# A minibinder helix across a TetR-like domain

The surface covered by the binder was mostly helical. It ran from a patch of tyrosine, phenylalanine and leucine, past a methionine and histidines, to an aromatic cluster bordered by a lysine and a loop. It belonged to a TetR-like C-terminal domain-containing protein from Catenibacterium sp., and a 65-residue minibinder lay across it, chiefly through its first helix.

Target sequence: MNEFDEDMSIDFKSSLTQTLNSLKKYETFVEQACLIDGQNSLKEHMLYHCIAFDLKWHEHCIGEPLSKELKFATLYHTNASHSMVLQWILDGMKEPIDELVDNINHMRYLGLKDLLKDHSPYR

Starting binder: MSPRERRRAEQRAGLLIELEIIWIRQRRAIGDEDADAIADRYERALALVQRGELEAAFRLLGVSP

Co-folded model of the target and the binder:
Amino acid sequence: MNEFDEDMSIDFKSSLTQTLNSLKKYETFVEQACLIDGQNSLKEHMLYHCIAFDLKWHEHCIGEPLSKELKFATLYHTNASHSMVLQWILDGMKEPIDELVDNINHMRYLGLKDLLKDHSPYR
Amino acid sequence: MSPRERRRAEQRAGLLIELEIIWIRQRRAIGDEDADAIADRYERALALVQRGELEAAFRLLGVSP
């Protein structure tokens, strides 16, 4: 019970929701920044951060280094999530944020539950 | 700097700071000590942005607009 509230600060749906809300708050800049292809673009910086974090986060969840299989699955879902967010940006951010977050979370839940087992943070 | 350029710089700065705070908080939640070391500086930068003090926020973070 006592540390339950601290675990709420690393909730995937909550963190993704906050990220999408920040992107929408600055939508004029974000939409134009994501039209730019090339090195050091906003979309590349976001992807590489998400890759680095998701690998560490899943390692934290299981308490040991990621297997080759779980590392691949982690990267697969990181890239898929990023691509869906990028599409949402380029389509004008019209889909409701809560629906996009729910869909991304559900795909990770289904795709990772057998590899993360009882340590999975997706529900 | 023109008013339009200023507003765009404000949006970029605000977004980057908000994203970094989210990311720093995530990393702290999993015990990342590097994130602990920079967290106070980024929280201070966010407060400066919220007060409209963009150049002070940039200087605190060591970035250019």
């Amino acid at each position: 019970m006592n540390e339950f509230d601290e675990d709420m600060s690393i909730d995937f749906k909550s963190s993704l929701t906050q990220t999408l809300n920040s992107l929408k708050k600055y939508e004029t800049f974000v939409e134009q920044a994501c039209l730019i292809d090339g090195q050091n673009s906003l979309k590349e910086h976001m992807l590489y951060h998400c890759i680095a974090f998701d690998l560490k986060w899943h390692e934290h969840c299981i308490g040991e280094p990621l297997s080759k299989e779980l590392k691949f699955a982690t990267l697969y879902h990181t890239n898929a999530s990023h691509s869906m967010v990028l599409q949402w940006i380029l389509d004008g951010m019209k889909e409701p944020i809560d629906e996009l977050v729910d869909n991304i979370n559900h795909m990770r839940y289904l795709g990772l539950k057998d590899l993360l087992k009882d340590h999975s943070p997706y529900r | 700097m023109s008013p339009r350029e200023r507003r765009r710089a404000e949006q970029r700065a605000g977004l980057l700071i908000e994203l970094e705070i989210i990311w720093i908080r995530q990393r702290r939640a999993i015990g990342d000590e590097d994130a602990d070391a920079i967290a106070d500086r980024y929280e201070r930068a966010l407060a400066l942005v919220q007060r409209g003090e963009l150049e002070a926020a940039f200087r605190l973070l060591g970035v250019s607009p």

All structures and binding changes here were computed from modelled interfaces, and none was measured. Each candidate was made from the incumbent, the best design up to that point, and compared with it. Substitutions always refer to the binder.

## The span of the first helix

Predicted binding by the G14Y, E18M, I30L, D32N candidate trailed far behind that of the starting design. No reliable pose emerged. Binder E18 had formed a salt bridge with target K25 and hydrogen bonds to target S22 and Y26, while binder D32 had paired with target K56. Neutral replacements could keep neither salt bridge, a plausible cost, though the changes beside target Y26 and W57 may also have mattered.

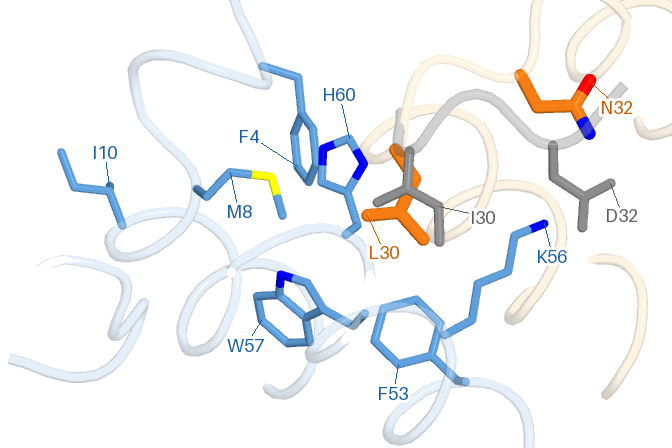
I30L and D32N are shown near target F53, K56, W57 and H60, with old side chains gray, new ones orange and target residues blue. The close-ups each come from a single predicted structure, whose polar contacts are dashed; a bond that most other predictions lack is treated as absent in the text.

With G14I, L15V, R27V and I30M, predicted binding went down. Binder L15 had nestled among target S22, L23, Y26, F29 and L42. The shorter valine kept Y26 and F29 and found V30, but lost the rest. Binder I14 leaned on target Y26, M30 added target I10, and V27 only grazed target F53 and K56. The gains apparently did not offset the losses, and the starting design remained the incumbent.

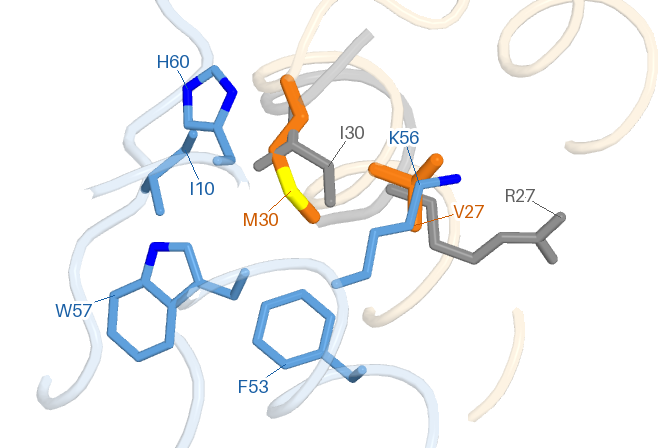
I30M and R27V are shown with target I10, F53, K56, W57 and H60.

What E18K, L19F and R27Q did to predicted binding was weaken it greatly. The complex could not be modelled with confidence. Lysine at binder position 18 would have faced target K25, turning attraction into likely repulsion. The bulkier F19 near target T19, or the loss of binder R27 from target F53, could have contributed.

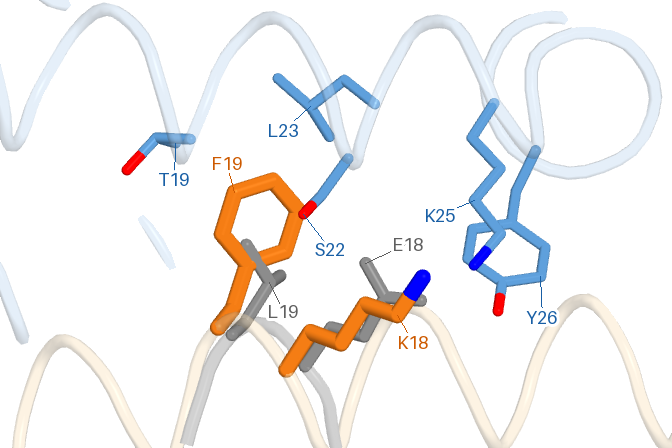
L19F and E18K, laid onto the earlier design's pose, are shown with target T19, S22, K25 and Y26.

The next candidate carried L15P, Q26R and A29E, and modelled binding was diminished. Binder P15 retained only target Y26 and F29, and proline also tends to disrupt a helix. Binder R26 hydrogen-bonded to target S15 and T19, and E29 stayed against target I10. The pose shifted, however, and binder E18 lost its hydrogen bond to target S22. The candidate was set aside.

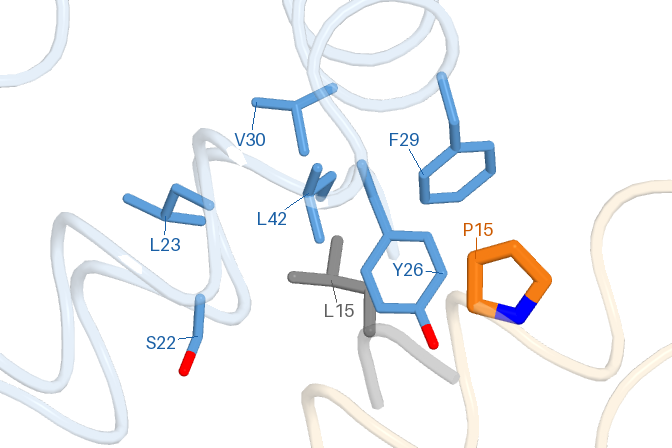
L15P is shown with target S22, L23, Y26, F29 and L42.

## The aromatic cluster and its loop

Once the binder acquired A29V, the complex was predicted to be more stable. Alanine, late in the first helix, had touched target I10. Valine instead rested against target F53 and W57, and its backbone hydrogen-bonded to target H60, although binder I30 gave up target F53. The gain belonged to this lone substitution and probably reflected a larger nonpolar group meeting aromatic rings. This candidate became the incumbent.

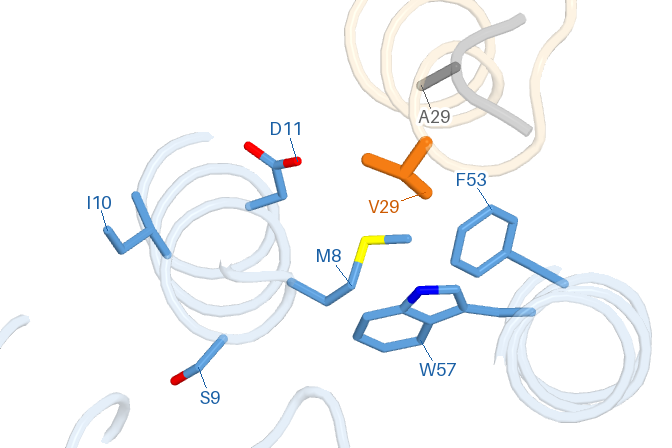
A29V is shown with target I10, F53 and W57.

Predicted binding by the R8L, E18I, W23H, I30T candidate fell far short of the incumbent's, and its placement was uncertain. The substitutions removed the side chains that hydrogen-bonded to target Q32 and paired with target K25. They also put smaller, more polar groups where binder W23 had covered target H45, M46 and H49 and where binder I30 had met target K56, W57 and H60. Any of these could have been costly.

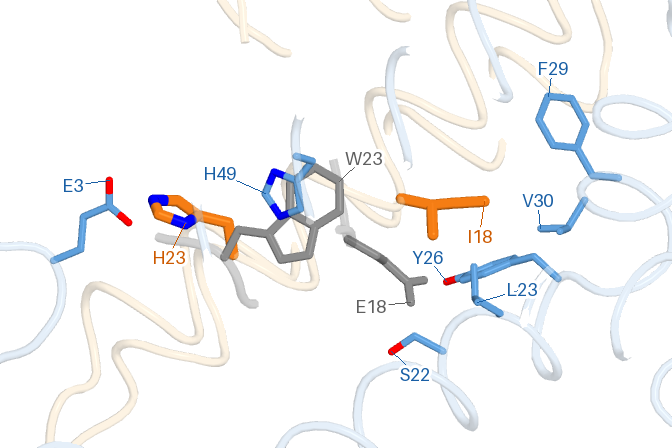
E18I and W23H are shown with target S22, Y26 and H49.

With W23Y, Q26D, V29A and L54N, computed binding declined. Binder Y23 held target H49 but lost H45 and M46, and A29 returned to target I10, undoing the earlier gain. Binder D26 hydrogen-bonded to target S15, whereas glutamine had bonded to target H49. Position 54, in the third helix, had no steady contact in either form. The shifted pose also brought binder R27 near the like-charged target K56. The incumbent stood.

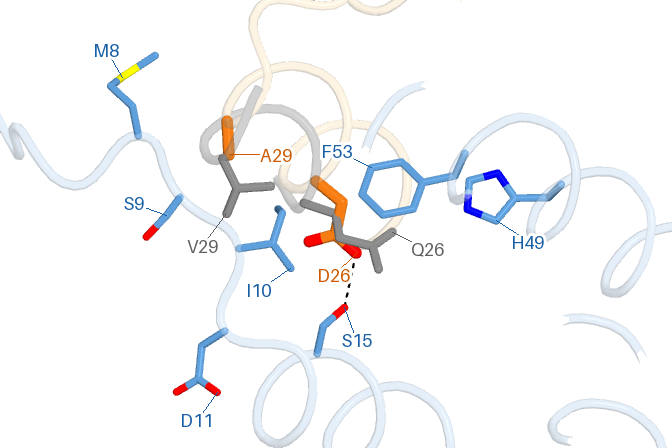
V29A and Q26D are shown with target I10, S15, H49 and F53.

## The patch around target K25, Y26 and F29

The effect of Q11L, L15A, E18N and V29A was to weaken predicted binding sharply. Binder L11 scarcely reached target Y26, and A15 lost target S22, L23 and L42. Binder N18 kept a hydrogen bond to target S22 but had no charge to offer target K25. With A29 also withdrawn from target F53 and W57, the helix seemed to have loosened at both ends.

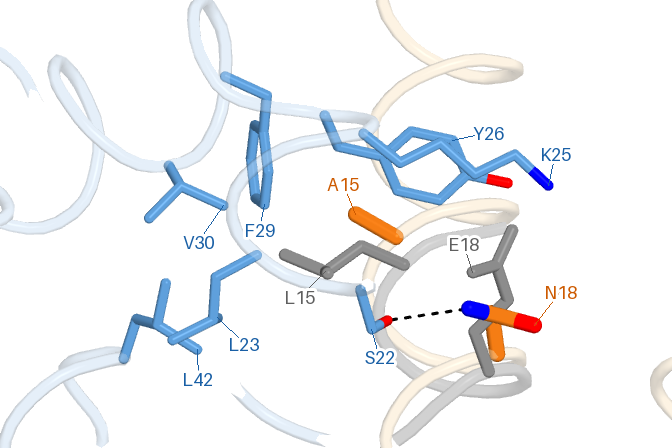
L15A and E18N are shown with target S22, L23, K25, Y26 and L42.

Next came R8F, G14A, L16M and E18R, which greatly diminished modelled binding. Binder F8 stayed on target F29 but lost the hydrogen bond to target Q32, while A14 and M16 settled against target Y26 and H45, respectively. Binder R18 still lay along target K25 and Y26, without glutamate's salt bridge or hydrogen bonds. This suggested that simply occupying the site was not enough.

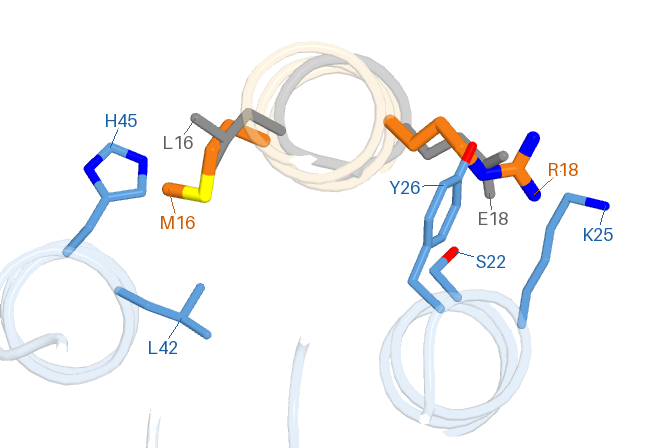
E18R and L16M are shown with target S22, K25, Y26, L42 and H45.

## The middle of the binding face

With R12L, E20F, W23R and Q26D in the binder, the complex was expected to be far less stable. The model offered no trustworthy arrangement. Binder R12 had lain against target F29, E20 had brushed target H45, and Q26 had hydrogen-bonded to target H49. Replacing the W23 ring with a charged chain beside target M46 and H49 was a plausible liability, but its effect could not be separated.

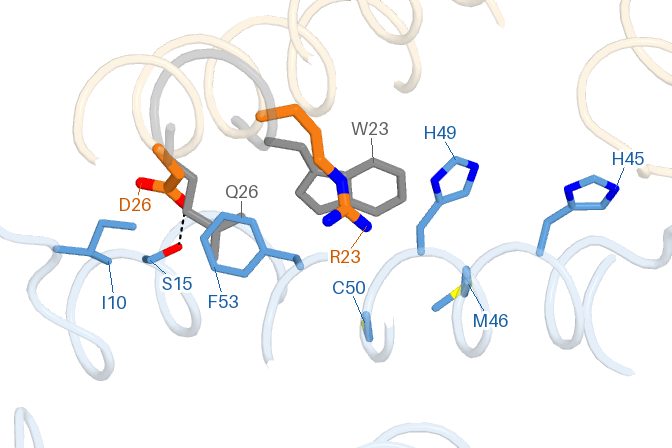
Q26D and W23R are shown with target S15, H45, M46, H49 and F53.

Computed binding by the E18D, L19E, I22V, Q50F candidate lagged far behind the incumbent's, with no dependable pose. Aspartate kept the charge at binder position 18 but may have been too short to bridge target S22, K25 and Y26. L19E put a charge where leucine had met target T19, I22V trimmed the side chain against target Q18, and Q50F added bulk to the second helix near target K25.

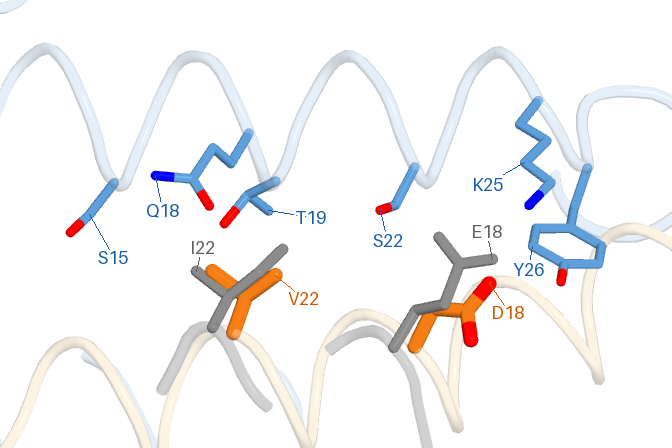
E18D and I22V, laid onto the earlier design's pose, are shown with target Q18, S22, K25 and Y26.

With G14I, L15A, L16V and E18A, predicted binding dropped steeply. The binder's position was left unresolved. Positions 14 and 16 had made only glancing contacts, so the likelier cause was the joint truncation of binder L15 and E18, which had supplied nonpolar and polar contacts around target Y26.

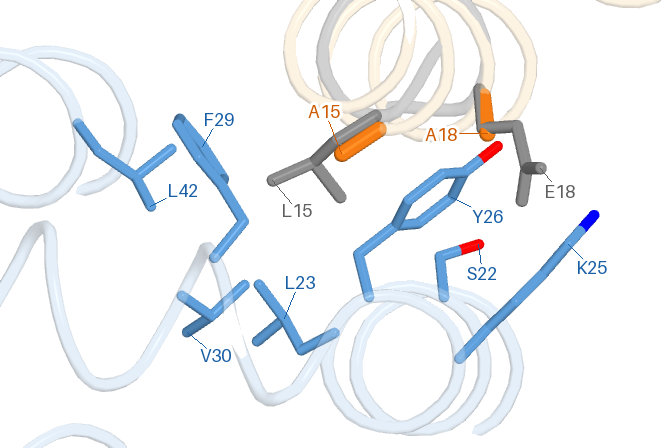
L15A and E18A, laid onto the earlier design's pose, are shown with target S22, L23, K25, Y26 and F29.

What W23F, Q26D and R27W did to predicted binding was strengthen it. Binder F23 kept target M46 and H49, and D26 hydrogen-bonded to target S15 while staying against F53. Where arginine had only skimmed target F53, binder W27 spread over target H49, A52, F53 and K56. Binder V29 now faced target S9 and I10, and binder R25 bonded to target Q18. The broad tryptophan contact was an attractive explanation, though no candidate isolated it, and Q26D had also appeared in unsuccessful combinations. All three were carried forward in the new incumbent.

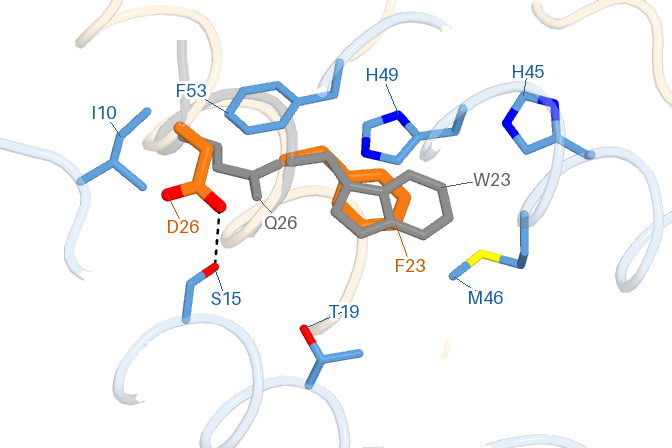
Q26D and W23F are shown with target S15, M46, H49 and F53.

## The flanking helices and loops

The combination of L16D, D32E and Y42F was examined, and modelled binding was much diminished. Binder Y42, in the second helix, had hydrogen-bonded to target H45 and H49. Phenylalanine lacked the hydroxyl and made no lasting contact. In the binder's loop, E32 lost the salt bridge to target K56, while D16 brought a charge near the nonpolar target L42. The pose shifted, suggesting that chemically conservative changes could still disturb precise polar contacts.

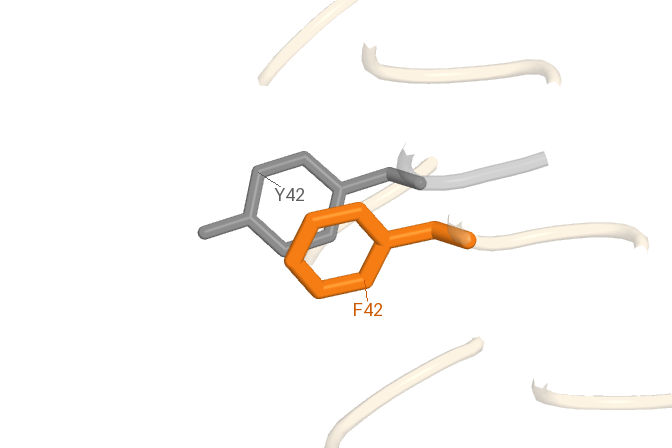
Y42F is shown with the old binder laid onto the new pose and no target residue close enough to draw.

Given L15A, F23V, D26E and S64P, the complex was predicted to be much less stable. Binder A15 lost target S22 and L23, V23 lost target M46, and E26 lacked aspartate's hydrogen bond to target S15. In the binder's tail, P64 touched target S41 without the former backbone hydrogen bond. Smaller side chains at 15 and 23 probably left the interface underfilled, and the incumbent was kept.

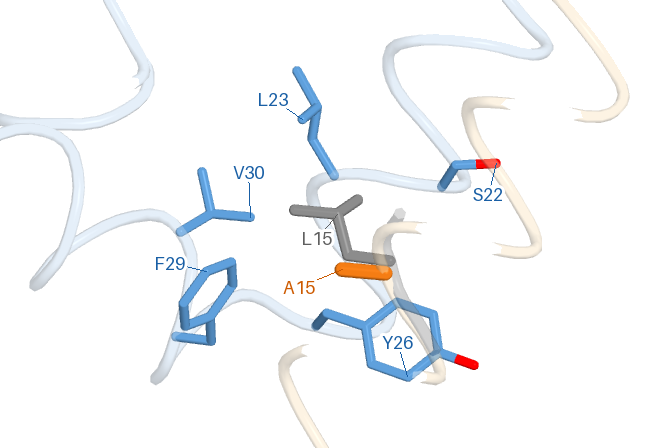
L15A is shown with target S22, L23, Y26 and F29.

## The edges and core of the helical contact

Predicted binding by the A9R, R12L, V29R, Q50E candidate surpassed that of the incumbent. Binder L12 lay against target F29 as arginine had, and R29 stretched along target M8 and I10. Positions 9 and 50 had no steady contact before or after. Elsewhere, the backbone of binder G14 took up a hydrogen bond to target Y26 as binder E18 lost its own, and binder Y42 left target H45. These exchanges did not clearly explain the gain. The four substitutions passed together into the new incumbent.

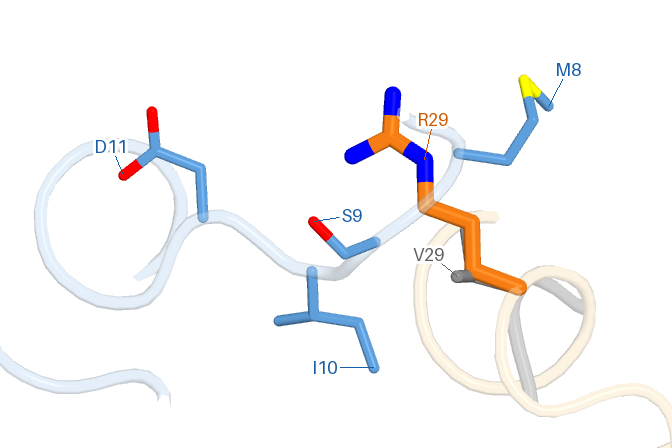
V29R is shown with target M8, S9, I10 and D11.

With G14K, L15Y, I22S and F23Q, predicted binding fell a long way. No credible pose was obtained. Lysine and tyrosine may have crowded the region around target Y26, where binder G14 and L15 had fitted closely. Serine and glutamine also replaced the nonpolar groups that had met target Q18, M46 and H49. The incumbent was unchanged.

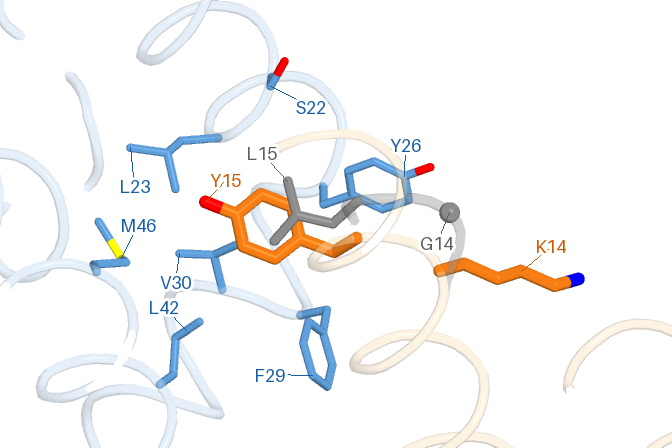
L15Y and G14K are shown with target L23, Y26, F29 and L42.

## The interface as a whole

The best design was the one reached with A9R, R12L, V29R and Q50E, which also inherited W23F, Q26D and R27W. Its interface was modelled with confidence, and its predicted binding far exceeded that of the starting design.

Final binder: MSPRERRRREQLAGLLIELEIIFIRDWRRIGDEDADAIADRYERALALVERGELEAAFRLLGVSP

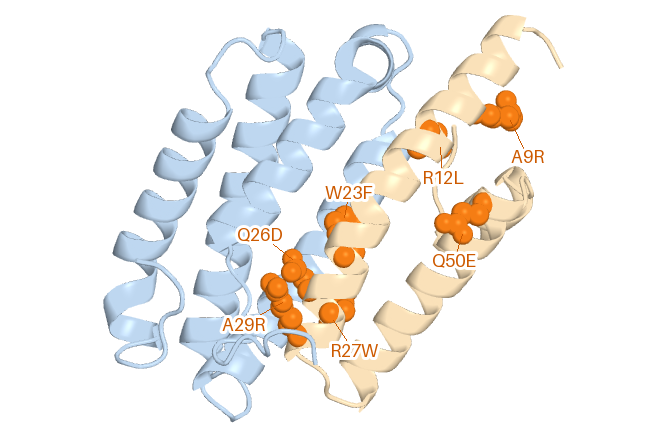
The whole final complex is shown with the target pale blue, the binder pale orange and side chains that differ from the start as orange spheres.

At one end of the helix, the predictions favored leucine at binder position 15, filling the space among target L23, Y26, F29 and L42, and glutamate at 18, reaching target S22 and K25. Every candidate that altered either position fared worse, although always with other substitutions present.

Farther along, they favored a nonpolar aromatic ring at 23 against target M46 and H49, together with aspartate at 26 for target S15 and tryptophan at 27 over target H49, A52 and F53. Position 29 accepted valine or arginine, and isoleucine at 30 sat against target F53, W57 and H60. Beyond the helix, the favored designs kept aspartate at 32 for target K56 and the tyrosine hydroxyl at 42 for target H49.

The predictions argued against shrinking the side chain at 15, placing a small or polar group at 23, removing or reversing the charge at 18, and assuming that aspartate and glutamate were interchangeable.